The target is a carrier domain-containing protein from Arcobacteraceae.

Target sequence: MSEIIETINRILVEENAKPLKNENDLLIDSELDSFGYAILWIELNEEYKCFPVEYVNEIDYETYKLKDLIERIQNAS

Starting nanobody, numbered sequentially along the chain: QVQLQESGGGSVQAGGSLTLSCAASGYTISNYIMGWFRQAPGKENEGVAAISRSGDLPTYADSVKGRFTISRDNAKDTVYLRMNSLKPEDTAIYYCASRGRGRYREGGFDYWGQGTQVTVSS

Backbone model:
Amino acid sequence: MSEIIETINRILVEENAKPLKNENDLLIDSELDSFGYAILWIELNEEYKCFPVEYVNEIDYETYKLKDLIERIQNAS
Amino acid sequence: QVQLQESGGGSVQAGGSLTLSCAASGYTISNYIMGWFRQAPGKENEGVAAISRSGDLPTYADSVKGRFTISRDNAKDTVYLRMNSLKPEDTAIYYCASRGRGRYREGGFDYWGQGTQVTVSS
């Protein structure tokens, strides 16, 4: 499991949500509430600098997977 | 000593606007993610908005998106919540809070203001 997945799951657990195991899991499978998402995006942007408001506002949560999140972070490096 | 103090609450008709302020004293807020929370009578506390340390990423709960705007002025150690298109269901005590920092933080918001009442009547 990559350090990126570990960071994501630490934030999810801190916000009383479920960790995600498989890259094809949907982000909504974590069961974050809307404020939990607010915290997730802030924390990830603070860490990786690749989640500007324009990107976050366009996310389609019905299809957004853990792998999409990981690929965003990897491509920003 | 460290203190967060909210102001700007009050009573307003549905459709109206208010701006809340949160002034910090005794510490520098630029090192902290800041948030606004609210608690209506008989309900659990809910997060409303949060903003990154620099202010470049404001975020919102779904219930307030498009109506509320969080901002910060780090030079004044102040956070704002501009509330437009207010609804009776926005009636609550509103709290400003800072999110814990460093390796000793387990998560969540750990320092809270006293709250300011917002009442929206139909």

Every structure and binding outcome here is a computed prediction, not a measurement.

## Round 1: positions 52, 57 and 99

With p.Ser52Arg + p.Leu57Ile + p.Arg99His, predicted affinity is badly compromised. The variant has no reliable pose, leaving only the old contacts to go on. In CDR2, Ser52 grazes the target while Leu57 rests against target Ile42, Asn45 and Val53. In CDR3, Arg99 forms salt bridges with target Glu14, Glu15 and Glu43, which a shorter, mostly neutral histidine probably cannot maintain.

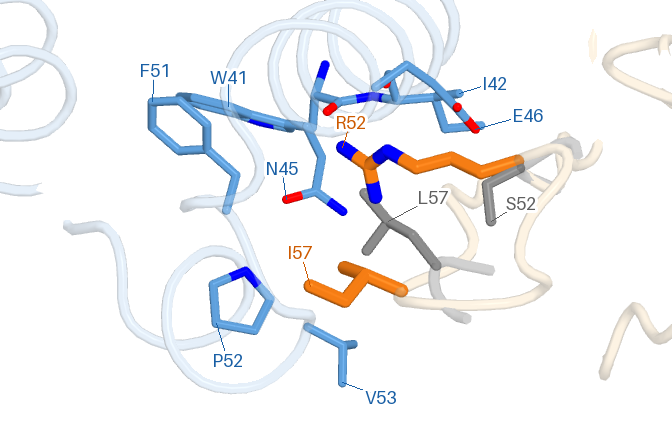
p.Leu57Ile and p.Ser52Arg on the earlier pose near target Ile42, Asn45 and Val53, with old side chains gray, new ones orange and target residues blue. Only one of the repeated predictions is pictured each time, with dashes for its possible hydrogen bonds; the text counts only contacts that most of the models share.

## Round 2: positions 33 and 109

For the binder carrying p.Ile33His + p.Phe109Trp, association is predicted to be less favorable than for the starting design. Both original residues make hydrophobic contacts: Ile33 in CDR1 with target Ile42, and Phe109 in CDR3 with target Phe35 and Ile39. Added polarity or bulk may spoil that fit, but no dependable pose emerges to show how.

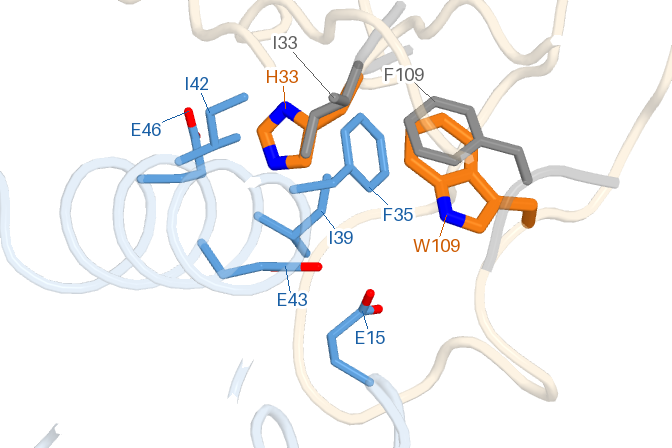
p.Ile33His and p.Phe109Trp beside target Phe35, Ile39 and Ile42.

## Round 3: positions 52, 58 and 107

As a result of p.Ser52Gly + p.Pro58Ala + p.Gly107Arg, predicted affinity rises sharply, and all three mutations are carried forward. Positions 52 and 58 touch the target only lightly, before and after. Arg107 brushes target Glu14, Glu15 and Phe35, where glycine had no steady contact.

Elsewhere, binder Ile33 gains packing against target Glu46, and binder Asp56 hydrogen-bonds to target Asn45, despite coming close to the like charge of Glu46. CDR2 may settle differently while arginine complements an acidic patch, but the contributions cannot be separated.

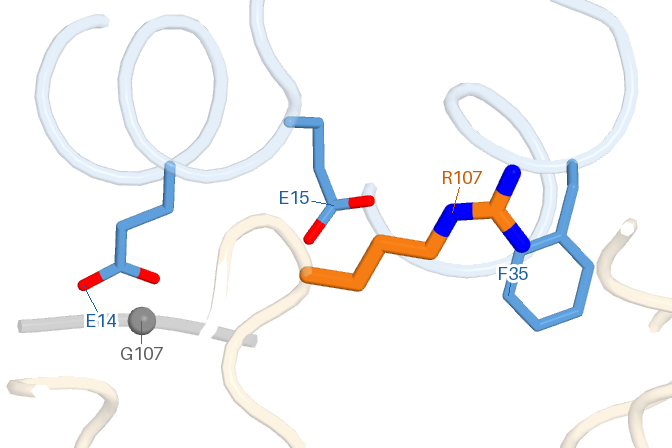
p.Gly107Arg near target Glu14, Glu15 and Phe35, with the old binder laid onto the new pose.

## Round 4: positions 33, 56 and 107

The p.Ile33Thr + p.Asp56Ser + p.Arg107Leu variant seems, in the model, to have far lower affinity than the best design so far. Thr33 hydrogen-bonds to target Glu43 but stops packing against it and Glu46. Ser56 gives up aspartate's hydrogen bond to target Asn45 and salt bridge to Lys49, while Leu107 brings no charge to the acidic patch. New hydrogen bonds from CDR2 to target Glu46 apparently do not compensate.

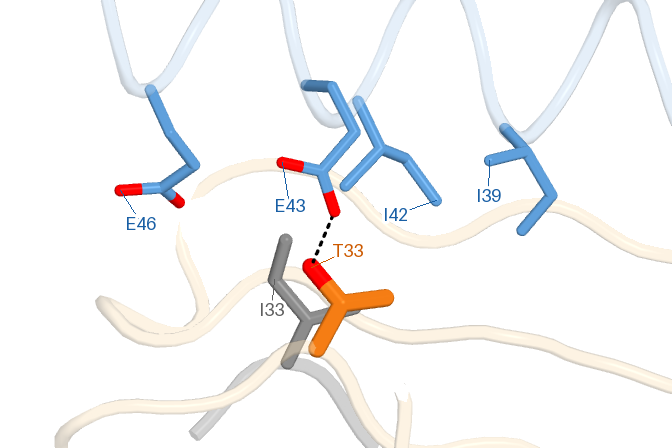
p.Ile33Thr beside target Ile42, Glu43 and Glu46.

## Round 5: positions 53, 59 and 99

The binder with p.Arg53Gly + p.Thr59Arg + p.Arg99Tyr is expected to bind much less avidly than the best design so far. Its pose is uncertain, but the mutations remove two arginines that pair with glutamates, including Arg53, the CDR2 partner of target Glu46. They also put a long, charged chain where Thr59 nestles against target Ala38 and Ile42.

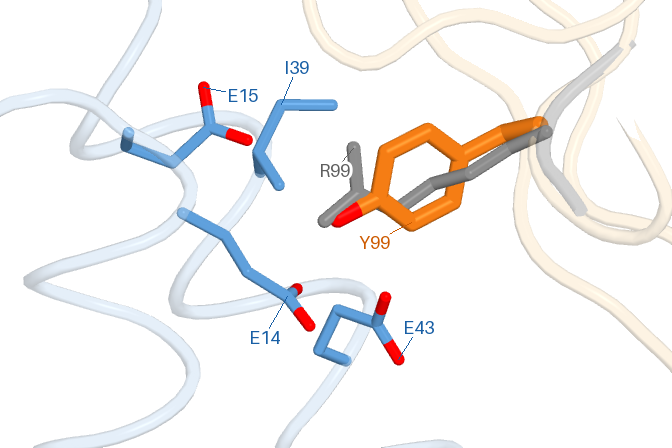
p.Arg99Tyr laid onto the earlier pose near target Glu14, Glu15 and Glu43.

## Round 6: positions 52, 106 and 107

Between p.Gly52Ser + p.Glu106Tyr + p.Arg107Gly and the best design so far, the prediction strongly favors the latter. The mutated positions make only glancing contacts, yet CDR2 loosens. Asp56 loses its hydrogen bond to target Asn45, Leu57 its packing on target Trp41, and Thr59 its hydrogen bond to the backbone of target Ala38. Undoing two round 3 mutations may shift how the binder sits.

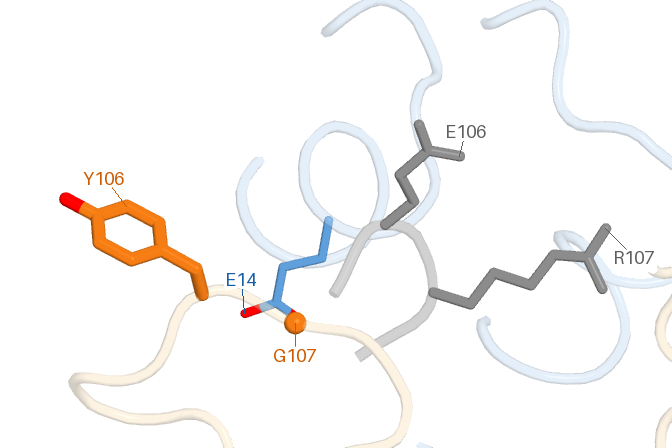
p.Arg107Gly and p.Glu106Tyr near target Glu14, with the old binder laid onto the new pose.

## Round 7: positions 102 and 106

With p.Gly102Glu + p.Glu106Tyr, predicted affinity improves, and this becomes the best design so far. Glu106 used to graze target Glu14, but neither new CDR3 residue touches the target steadily, so their contacts do not explain the gain. Relief of repulsion between the two glutamates is one possibility.

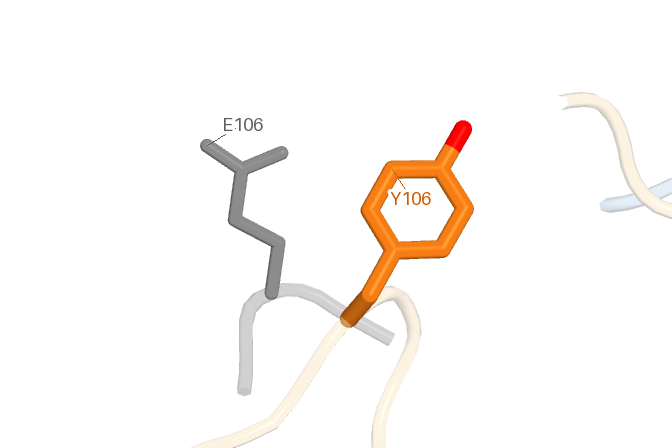
p.Glu106Tyr, with the old binder laid onto the new pose and no target residue close enough to draw.

## Round 8: positions 51, 53 and 101

For the binder carrying p.Ile51Val + p.Arg53Ala + p.Arg101Pro, modelled association is less favorable than for the round 7 design. Position 51 still skims target Ile42, and position 101 still has no steady partner. Ala53 keeps the backbone hydrogen bond to target Glu46 but loses arginine's packing and salt bridge, the likeliest cost.

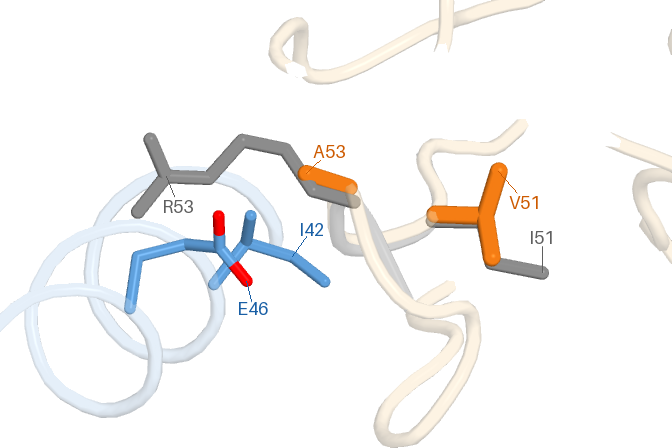
p.Arg53Ala and p.Ile51Val beside target Ile42 and Glu46.

## Round 9: positions 33, 53 and 99

As a result of p.Ile33Val + p.Arg53Met + p.Arg99Leu, predicted affinity drops steeply, and the model finds no convincing pose. Valine shortens the side chain lying against target Ile42 and Glu46. Methionine and leucine can pack, but neither can replace the arginines' salt bridges to target Glu46, Glu14 and Glu43.

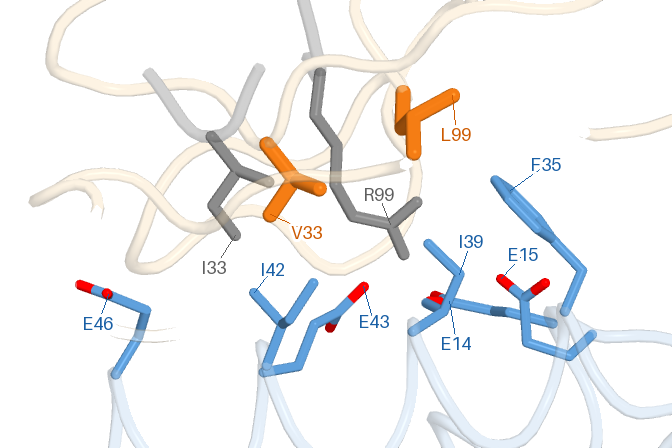
p.Ile33Val and p.Arg99Leu near target Glu14, Ile42, Glu43 and Glu46.

## Round 10: positions 33, 99 and 101

The p.Ile33Asn + p.Arg99Asn + p.Arg101Asn variant appears to have much lower computed affinity than the best design so far. Asn33 holds on to target Ile42 but not Glu46, and position 101 remains without steady contact. Asn99 only just reaches target Glu43 and forms neither salt bridge, suggesting that polarity cannot stand in for length and charge. Binder Ser54 gains hydrogen bonds to target Glu46 and Lys49, while Asp56 loses its bond to target Asn45.

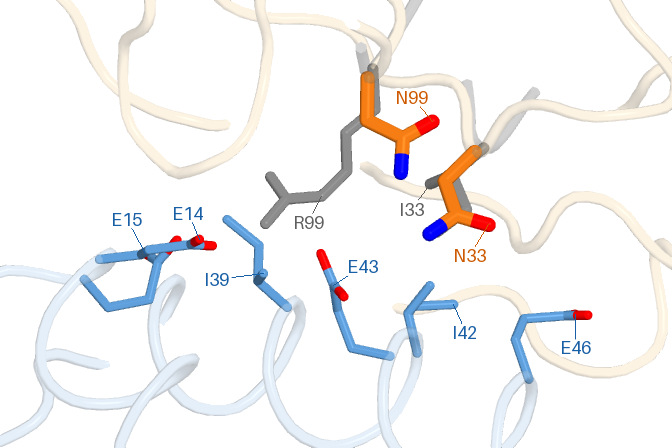
p.Ile33Asn and p.Arg99Asn near target Glu14, Ile42, Glu43 and Glu46.

## Round 11: positions 52 and 107

The binder with p.Gly52Ser + p.Arg107Gly is expected to bind far less avidly than the best design so far. In that design, Arg107 now forms salt bridges with target Glu15 and Asp33; glycine offers just a backbone hydrogen bond to target Glu14. Ser52 makes the same faint contacts as Gly52, but binder Asp56 lets go of target Asn45 and Lys49. Either mutation could be responsible.

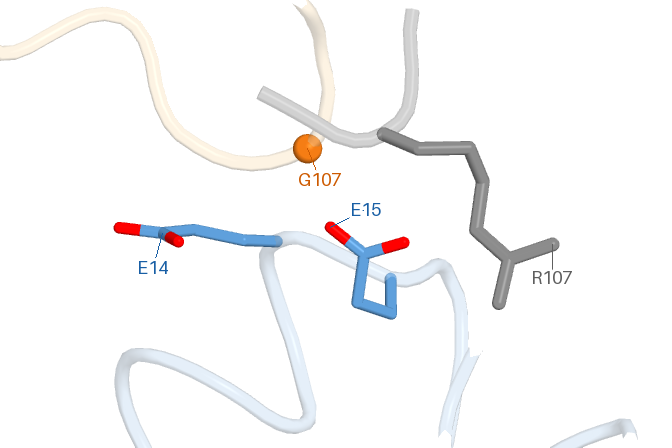
p.Arg107Gly near target Glu14 and Glu15, with the old binder laid onto the new pose.

## Round 12: positions 56, 101 and 107

Between p.Asp56Glu + p.Arg101Thr + p.Arg107Val and the best design so far, the predicted advantage lies heavily with the latter. No trustworthy pose is available. Valine cannot make the salt bridges of Arg107, and the longer Glu56 may fit poorly among target Asn45, Glu46 and Lys49. Arg101 has no steady contact to lose.

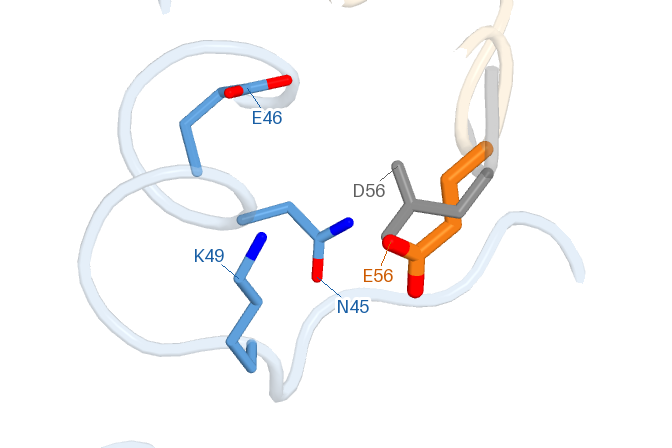
p.Asp56Glu beside target Asn45, Glu46 and Lys49.

## Round 13: positions 31 and 105

With p.Asn31Asp + p.Arg105Gly, predicted affinity is essentially unaltered, and the pair is not kept. Neither position 31 in CDR1 nor 105 in CDR3 engages the target steadily, before or after. The binder becomes more negative at no evident cost, suggesting that placement of charge matters more than the total.

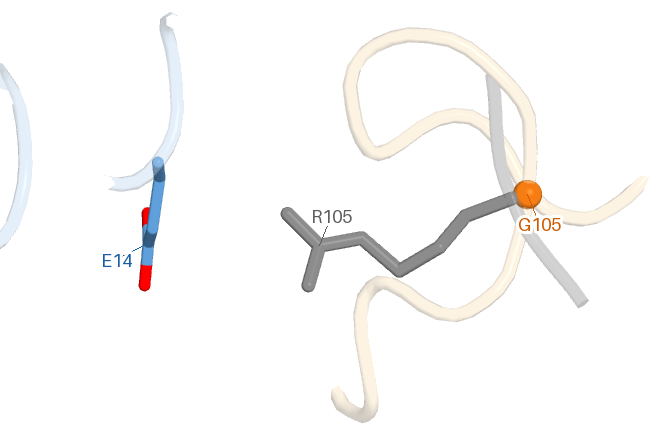
p.Arg105Gly near target Glu14.

## Round 14: positions 52 and 103

For the binder carrying p.Gly52Ser + p.Arg103His, predicted association is strongly disfavored relative to the best design so far. Unlike the arginine, His103 packs against target Glu14 and hydrogen-bonds to it, yet binder Asp56 loses its salt bridge to target Lys49. Arg107 is intact this time, which casts suspicion on Ser52, though that mutation is not tested alone.

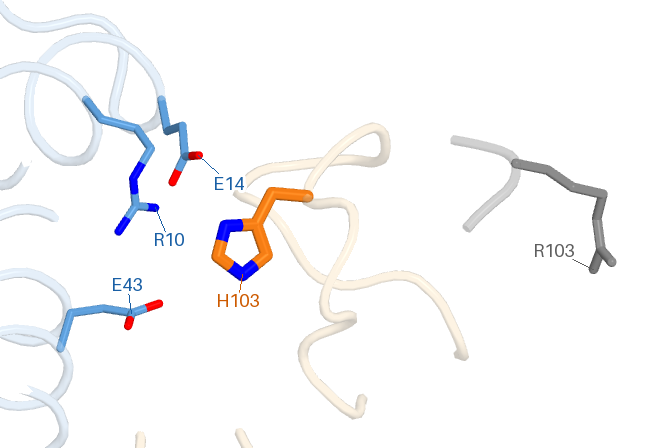
p.Arg103His near target Arg10, Glu14 and Glu43, with the old binder laid onto the new pose.

## Round 15: positions 52 and 59

As a result of p.Gly52Glu + p.Thr59Asp, predicted affinity decreases. Glu52 hydrogen-bonds to target Asn45 but presses against negatively charged Glu46, and binder Asp56 loses its links to target Asn45 and Lys49. Asp59 still touches target Ala38, without threonine's hydrogen bond to that backbone or its packing on Ile42. Both sites seem poorly suited to an acid.

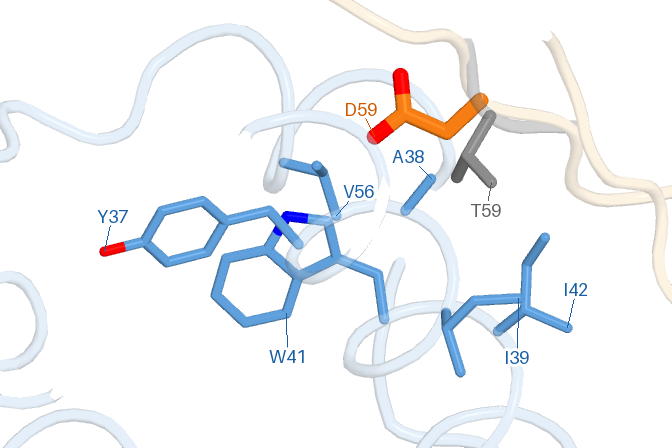
p.Thr59Asp near target Ala38, Trp41 and Ile42.

## Round 16: positions 53, 54 and 99

The p.Arg53Lys + p.Ser54Gln + p.Arg99Tyr variant seems to have far lower modelled affinity than the best design so far. Lys53 keeps the packing and backbone hydrogen bond with target Glu46 but, despite its charge, not the salt bridge. Gln54, like serine, merely grazes target Lys49. Tyr99 packs against target Glu43 and hydrogen-bonds to it, apparently a poor exchange for two salt bridges.

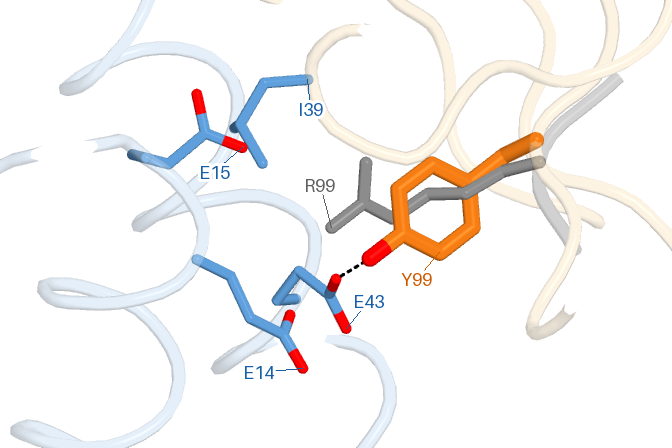
p.Arg99Tyr near target Glu14, Glu15 and Glu43.

## What this target wants

The best design overall comes from round 7 and carries p.Ser52Gly + p.Pro58Ala + p.Gly102Glu + p.Glu106Tyr + p.Gly107Arg. It has a confidently modelled interface and is predicted to bind far better than the start.

Final sequence: QVQLQESGGGSVQAGGSLTLSCAASGYTISNYIMGWFRQAPGKENEGVAAIGRSGDLATYADSVKGRFTISRDNAKDTVYLRMNSLKPEDTAIYYCASRGRERYRYRGFDYWGQGTQVTVSS

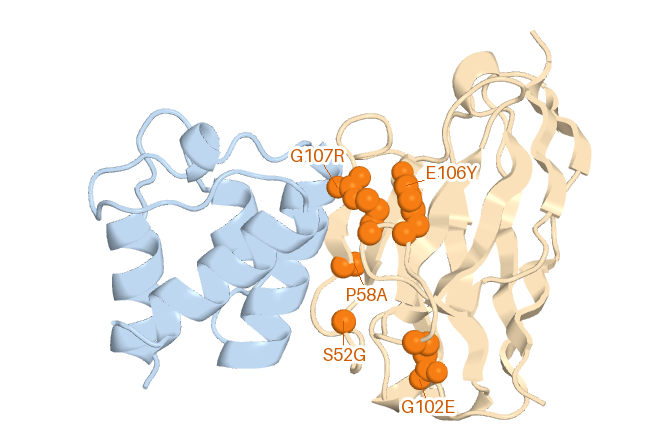
The final complex, with the target pale blue, the binder pale orange and side chains that differ from the start as orange spheres.

The predictions favor a hydrophobic center flanked by well-placed arginines. Binder Arg53 pairs with target Glu46, Arg99 with target Glu14 and Glu43, and Arg107 with target Glu15 and Asp33. In the center, binder Ile33 and Leu57 cover target Ile42, Phe109 meets target Ile39, and Phe37 and Ala50 meet target Phe35.

Short polar side chains complete the fit: binder Thr59 bonds to the backbone of target Ala38, Asp56 to target Asn45 and Lys49, and framework Asp62 to target Ser34. Glycine is favored at binder position 52, where every replacement coincides with lost Asp56 contacts.

Since mutations always came in groups, these individual preferences are inferences. Taken together, the predictions argue against replacing the three arginines, shrinking Ile33 or making it polar, putting a charge at 59, or trading salt bridges for extra hydrogen bonds.